Scientist: How does a nanobody grip a site that mixes a large, oily tryptophan with charged side chains? The target is a DUF1801 domain-containing protein from an unclassified Roseibium.

Target: MKEETQSDEIYGHYAPPVRQRLLQLRRLILETARKNAAVGDLQETLKWGQPSFMTVKPKTGTTIRIDKDKSEVSDVVLFVHCQTSLVSEWRVLYPHLCFGGNRSVHFRADEPLPEAEISQMVSMALRYHLYKAPRTVS

Starting nanobody: QVQLQESGGGLVQPGGSLRLSCIASGRIPSDSFMGWFRQVPGKERTFVSGIKLSDDSTYYVNSVKGRFTISRDRAKNTVYLQMNSLKPEDTAVYYCAAGGVDSDDDYWGQGTQVTVSS

Predicted starting complex, target first:
Amino acid sequence: MKEETQSDEIYGHYAPPVRQRLLQLRRLILETARKNAAVGDLQETLKWGQPSFMTVKPKTGTTIRIDKDKSEVSDVVLFVHCQTSLVSEWRVLYPHLCFGGNRSVHFRADEPLPEAEISQMVSMALRYHLYKAPRTVS
Amino acid sequence: QVQLQESGGGLVQPGGSLRLSCIASGRIPSDSFMGWFRQVPGKERTFVSGIKLSDDSTYYVNSVKGRFTISRDRAKNTVYLQMNSLKPEDTAVYYCAAGGVDSDDDYWGQGTQVTVSS
């Protein structure tokens, strides 16, 4: 369930430069879901203080989380579940982006967000269970 | 196996204070969080405050920041939520929880009612 004042509850505690970046990521995530009929609406909540986006009914993908990067000034991070193949696939597609382990992609504050790449990575995460699972096409 | 037991809820006047406690039994991974969620009837459970066990970093929803303080006693395996300047909108069932950001299986207590009423 999404609450009207929930955006301030979730994002209001971030410093303004980081908050602006996180809201930009939020917009890309929500727009990517809206443009994909199979995905539909997302449930936006906090997962232990991290903004989180879940596919619900149907559960078409894996949860996306975003947060500031604790290890870098004014940078932001997008996380996915570490057991997915997403980060390994993203490394092949976007070798110039900065990834962490099997769970994260990192964006620097001194560069514009690469919106086309982020939208594609988000689409892959939100549809992860649609294209990774063995499927009967009939 | 982790079990969580809350205490400290009750009825209080606006502007008052309560202190919630949550005792954990069992081993919780050091990269986990413990903390508090709340639920108003007819709505989903929402995050209130959390503490990361590895470094004691604290997290709050914006509406409680400055009024609520999360802390823990490592020796007693207990997490506290000091709730000051309570408002009627803080009325809810408060749940202690433990889990990780990548975990689908968080641990939950049974809940304790907090009622702020004039």

Colleague: It has to satisfy both kinds of chemistry. Every structure and outcome here is computed, with nothing measured in a lab. Substitutions are always in the binder, numbered sequentially rather than by an antibody scheme.

Scientist: Does G99F, in CDR3, damage the interface?

Colleague: Yes, predicted binding suffers badly. G99 only grazes the target's tryptophan, W48, and with phenylalanine no reliable complex emerges. There may be no room for a ring.

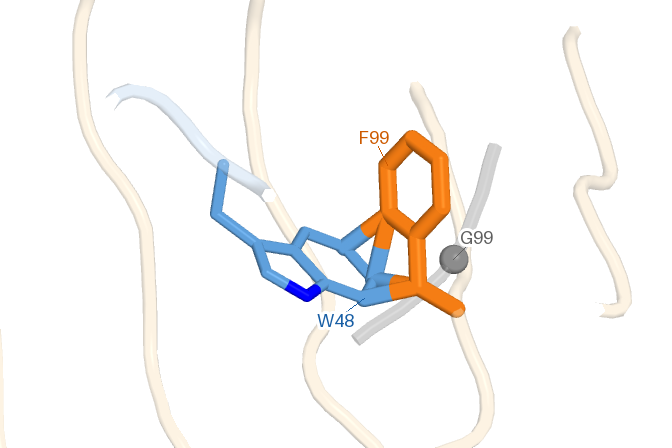
G99F beside target W48, with the old residue gray, the new orange and target residues blue. Throughout, dashed lines are the polar contacts of just the one model drawn; the discussion ignores those that don't recur across predictions.

Scientist: Is G99D+D102L worth synthesizing for tighter binding?

Colleague: No, it is predicted to bind far worse. CDR3's D102 forms a salt bridge with target R65, which leucine cannot do. The candidate has no dependable pose, and either substitution could be responsible.

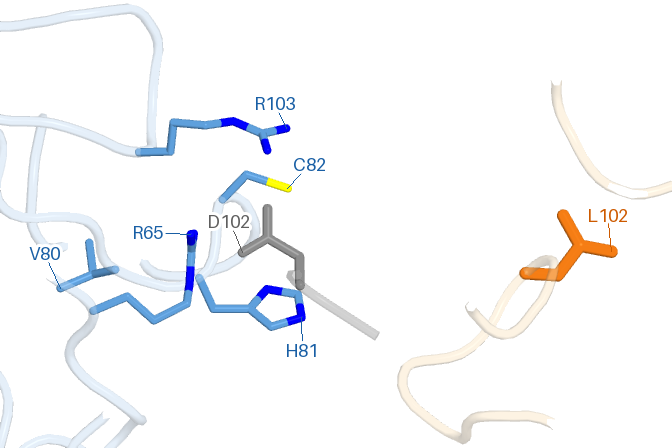
D102L laid onto the earlier pose, near target R65, H81 and R103.

Scientist: Does D106Y, also in CDR3, strengthen or weaken the complex?

Colleague: It strengthens the modelled complex and becomes the current lead. A salt bridge to target K47 gives way to packing and a hydrogen bond with W48, suggesting that an aromatic neighbour suits the tryptophan. Binder Y59 also gains contact with target D67.

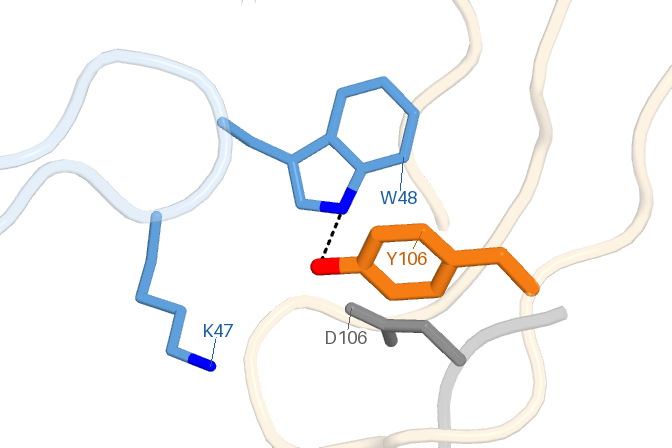
D106Y beside target K47 and W48.

Scientist: Does A98Y+D102E bind more tightly than the current lead?

Colleague: Yes, in the prediction, and both are carried forward. Glutamate keeps the bridge to target R65, adds one to R103, and hydrogen-bonds to H81 and the C82 backbone. Its extra carbon plausibly supplies the reach. CDR3 position 98 hardly meets the target either way, though its share isn't isolated.

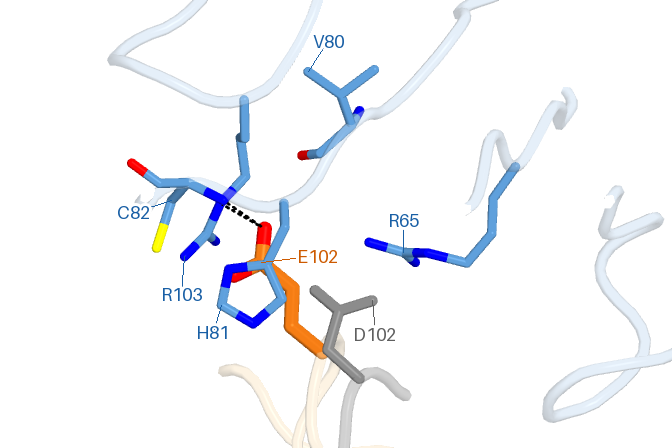
D102E among target R65, H81, C82 and R103.

Scientist: Does G35A+Y98K hurt the interface?

Colleague: Yes, expected binding drops sharply, with no convincing placement. CDR1's G35 and CDR3's Y98 only brush target W48, so lost contacts don't explain it.

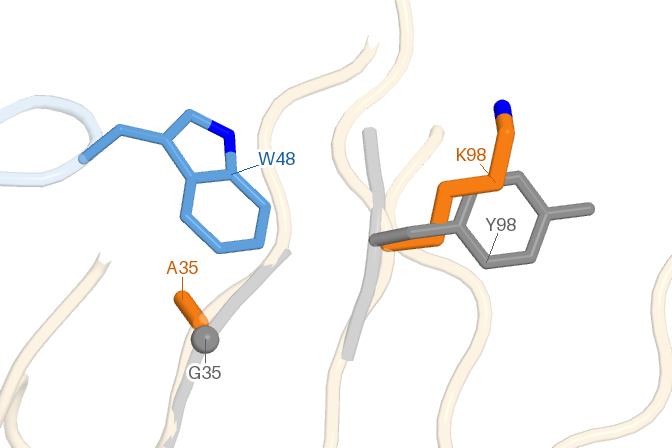
G35A+Y98K laid onto the earlier pose, beside target W48.

Scientist: Would F33L+E102H be worth making?

Colleague: No, predicted binding is much poorer, and the pose is uncertain. The pair removes a CDR1 ring lying against target W48 and the acid pairing with target R65 and R103. Either loss might contribute.

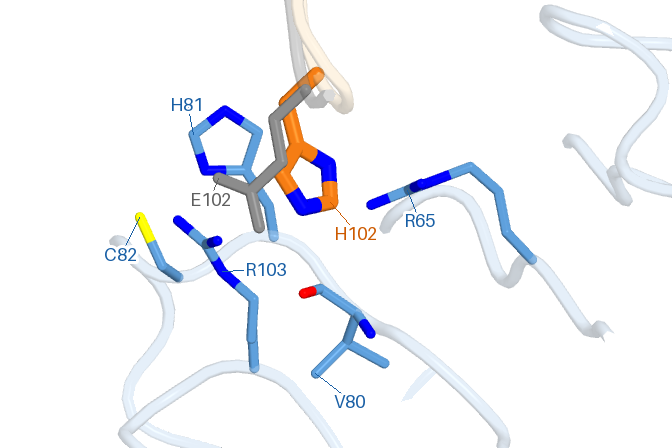
E102H laid onto the earlier pose, near target R65, H81 and R103.

Scientist: Is the complex stronger or weaker with G35F+Y106E?

Colleague: Far weaker, as computed, with no trustworthy pose. Phenylalanine may crowd position 35, while glutamate replaces a ring lying against target W48. Their effects can't be separated.

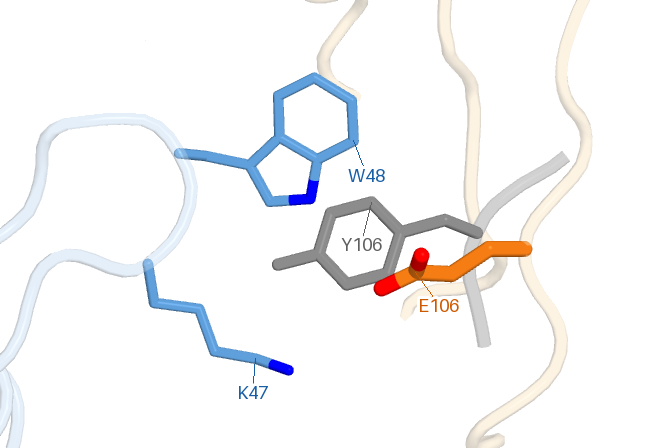
Y106E laid onto the earlier pose, beside target K47 and W48.

Scientist: Does E102L alone tighten binding?

Colleague: No, predicted binding is weaker. Leucine rests against target R103 but loses both salt bridges and the hydrogen bonds, and binder S103 and D104 let go of target K47. Packing apparently cannot replace the acid.

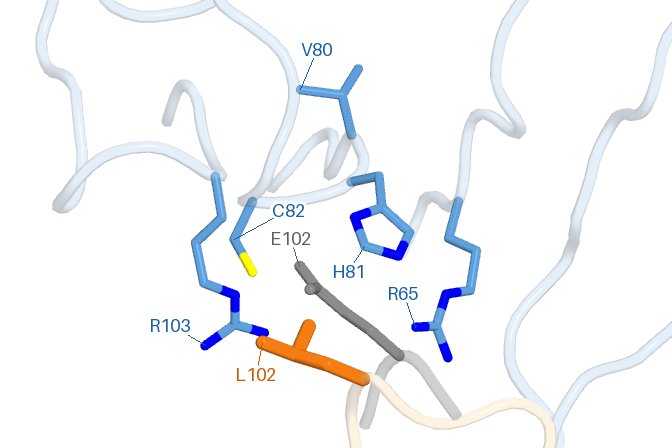
E102L among target R65, H81, C82 and R103.

Scientist: Does G99V harm the interface?

Colleague: Yes, modelled binding suffers severely, and no clear pose emerges. Even valine seems too much beside target W48, or perhaps the loop needs a backbone shape that favors glycine.

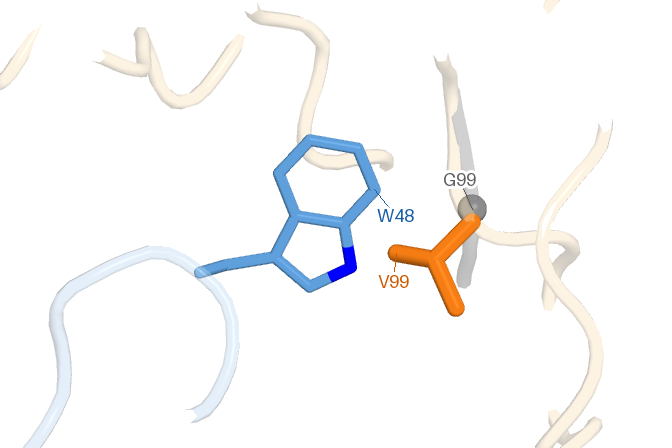
G99V laid onto the earlier pose, beside target W48.

Scientist: Is F33V+Y59R worth synthesizing?

Colleague: No, it is expected to bind worse. Valine still meets target W48, but offers less surface. In CDR2, arginine forms a salt bridge with target D67 while approaching the target's positive K70. Thinner packing or repulsion could outweigh the new bridge.

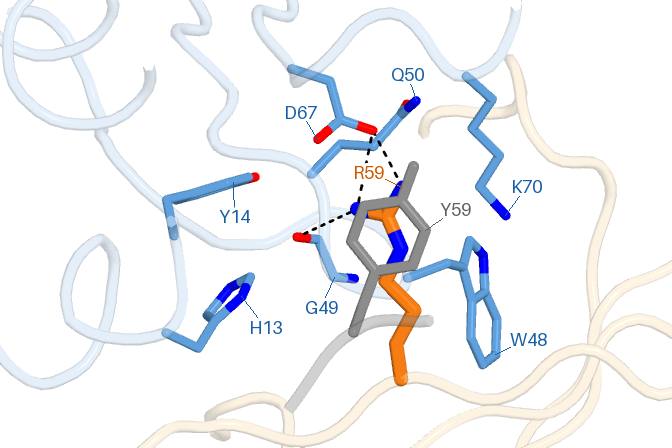
Y59R near target G49, D67 and K70.

Scientist: Does D55W+E102L strengthen or weaken the complex?

Colleague: It greatly weakens the modelled complex, leaving no reliable pose. CDR2's D55 touches target K70 and hydrogen-bonds to it through the backbone. Since E102L alone costs less, the bulky tryptophan probably adds harm.

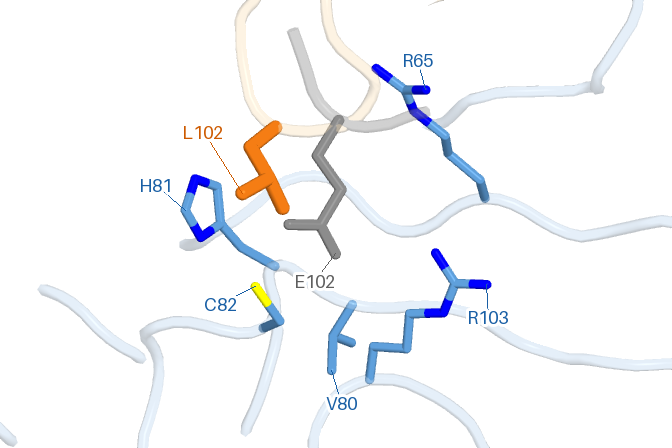
E102L near target R65, H81 and R103.

Scientist: Does the F33M candidate bind more tightly than the current lead?

Colleague: No, its predicted binding is much weaker. Methionine still lies against target W48, while binder Y59 loses its hold on target D67. A flexible chain seems a poor substitute for a flat ring here.

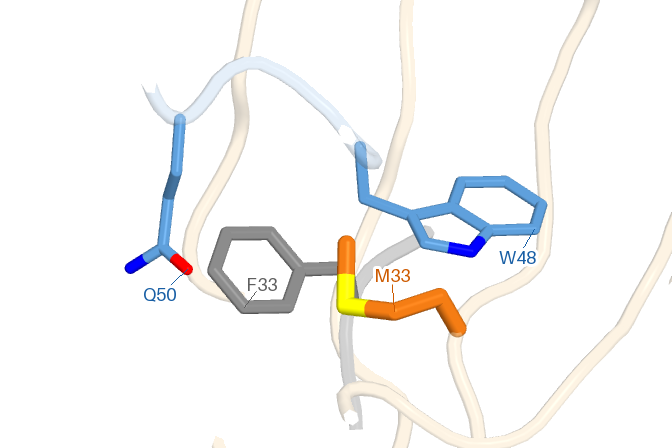
F33M beside target W48 and Q50.

Scientist: Does M34Y, in CDR1, damage the interface?

Colleague: Yes, predicted binding suffers. Both residues scarcely reach target W48, but framework N62 and S63 lose contacts with the target helix at D8 and E9. The effect may be an indirect shift in seating.

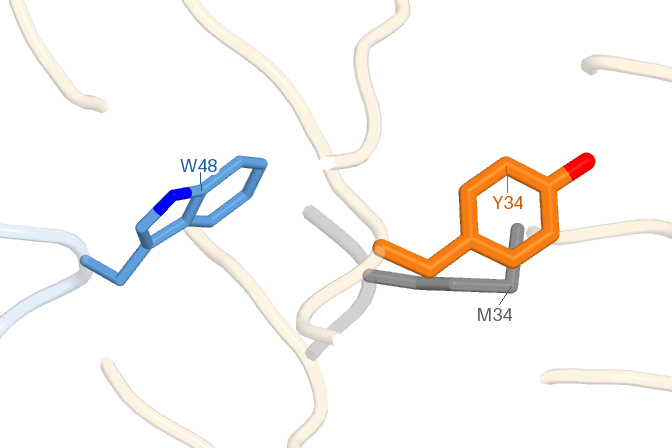
M34Y beside target W48.

Scientist: Would S57M+Y59W, in CDR2, be worth making?

Colleague: Yes, it is predicted to bind better and becomes the current lead. Both new side chains lie against target K70, and tryptophan keeps the hydrogen bond to target D67. Lysine's long hydrocarbon stem plausibly welcomes such nonpolar surfaces. Binder N62 also gains hydrogen bonds to the target backbone. Neither substitution can take sole credit.

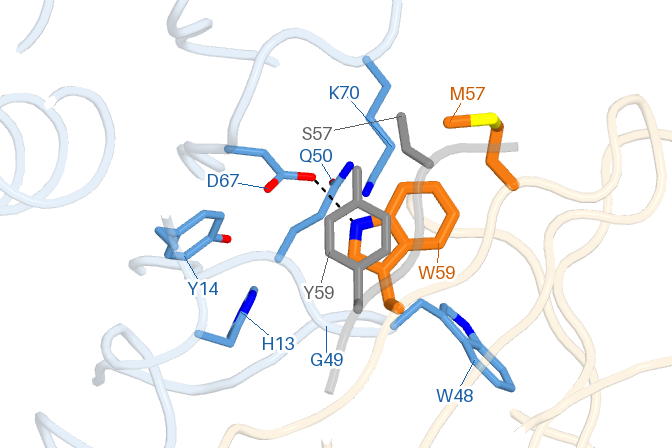
S57M+Y59W near target G49, D67 and K70.

Scientist: Is the complex stronger or weaker with W59Y+E102Y?

Colleague: Much weaker, by prediction. Y102 packs against target H81 and C82 but forms neither salt bridge, and position 59 loses target K70. Both losses may contribute.

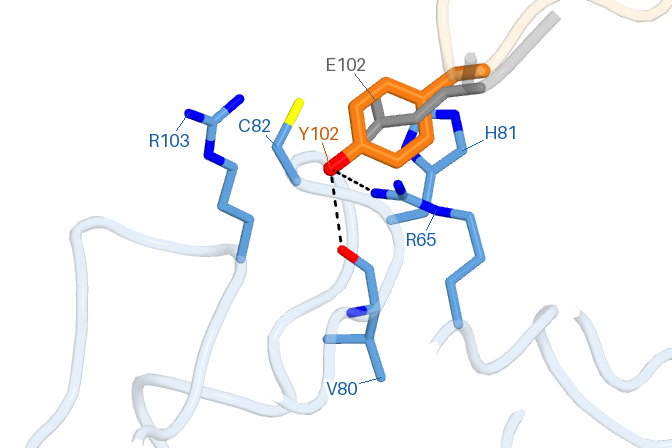
E102Y among target R65, H81, C82 and R103.

Scientist: Does G35D+G99T bind more tightly?

Colleague: No, computed binding is far weaker. The nanobody adopts a different pose, with these positions near target P58 and K59 instead of W48. Filling both glycine sites may obstruct the earlier fit.

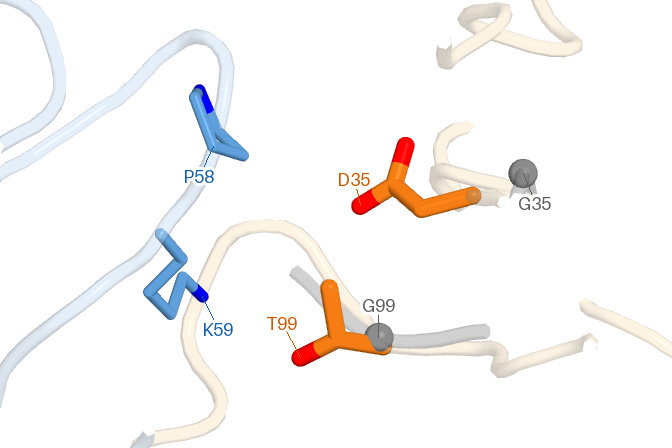
G35D+G99T near target P58 and K59, with the old binder laid onto the new pose.

Scientist: Does restoring two starting residues, W59Y+Y106D, hurt the interface?

Colleague: Yes, expected binding falls. Aspartate regains the bridge to target K47 and still contacts W48, but position 59 loses target D67 and K70. The restored bridge apparently doesn't compensate.

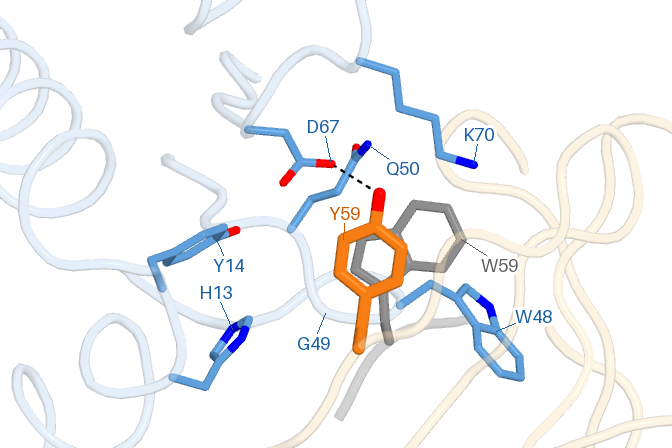
W59Y near target G49, D67 and K70.

Scientist: Is M57L+Y106W worth synthesizing?

Colleague: No, predicted binding is far worse, without a credible pose. Branched leucine may fit target K70 poorly, or the larger ring may crowd target W48. The cause is unresolved.

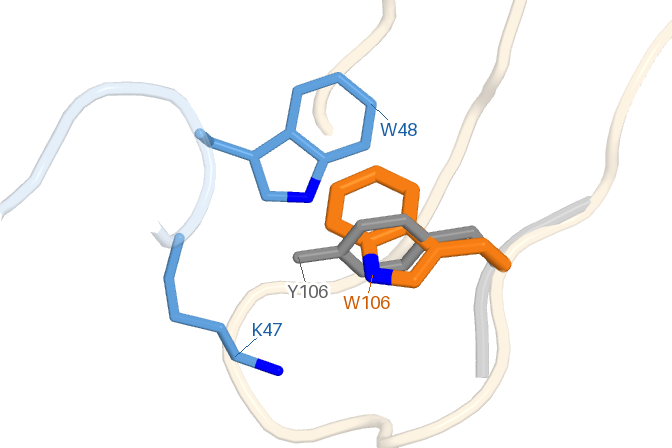
Y106W laid onto the earlier pose, beside target K47 and W48.

Scientist: Which design comes out best overall?

Colleague: The one carrying S57M+Y59W+A98Y+D102E+D106Y. Its predicted binding is far better than the starting nanobody's, though confidence in its interface is moderate.

Final sequence: QVQLQESGGGLVQPGGSLRLSCIASGRIPSDSFMGWFRQVPGKERTFVSGIKLSDDMTWYVNSVKGRFTISRDRAKNTVYLQMNSLKPEDTAVYYCAYGGVESDDYYWGQGTQVTVSS

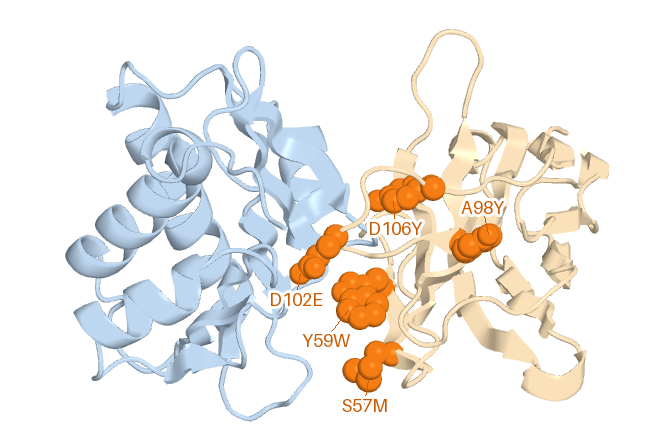
The final complex, with the target pale blue, the binder pale orange and the substituted side chains as orange spheres.

Scientist: What does this target want from a binder?

Colleague: The predictions favor aromatic rings around target W48, supplied by binder F33, F37, F47 and Y106. They favor glutamate at binder position 102, reaching target R65 and R103, and the binder pair M57 and W59 against target K70, with a hydrogen bond to target D67. Polar framework residues N62 and S63 hold the target helix around E9.

The predictions argue against removing the ring at binder position 33 or the acid at 102, and against tyrosine at 34. Glycine looks safest at 99, and at 35 too, although that position is only ever changed alongside another.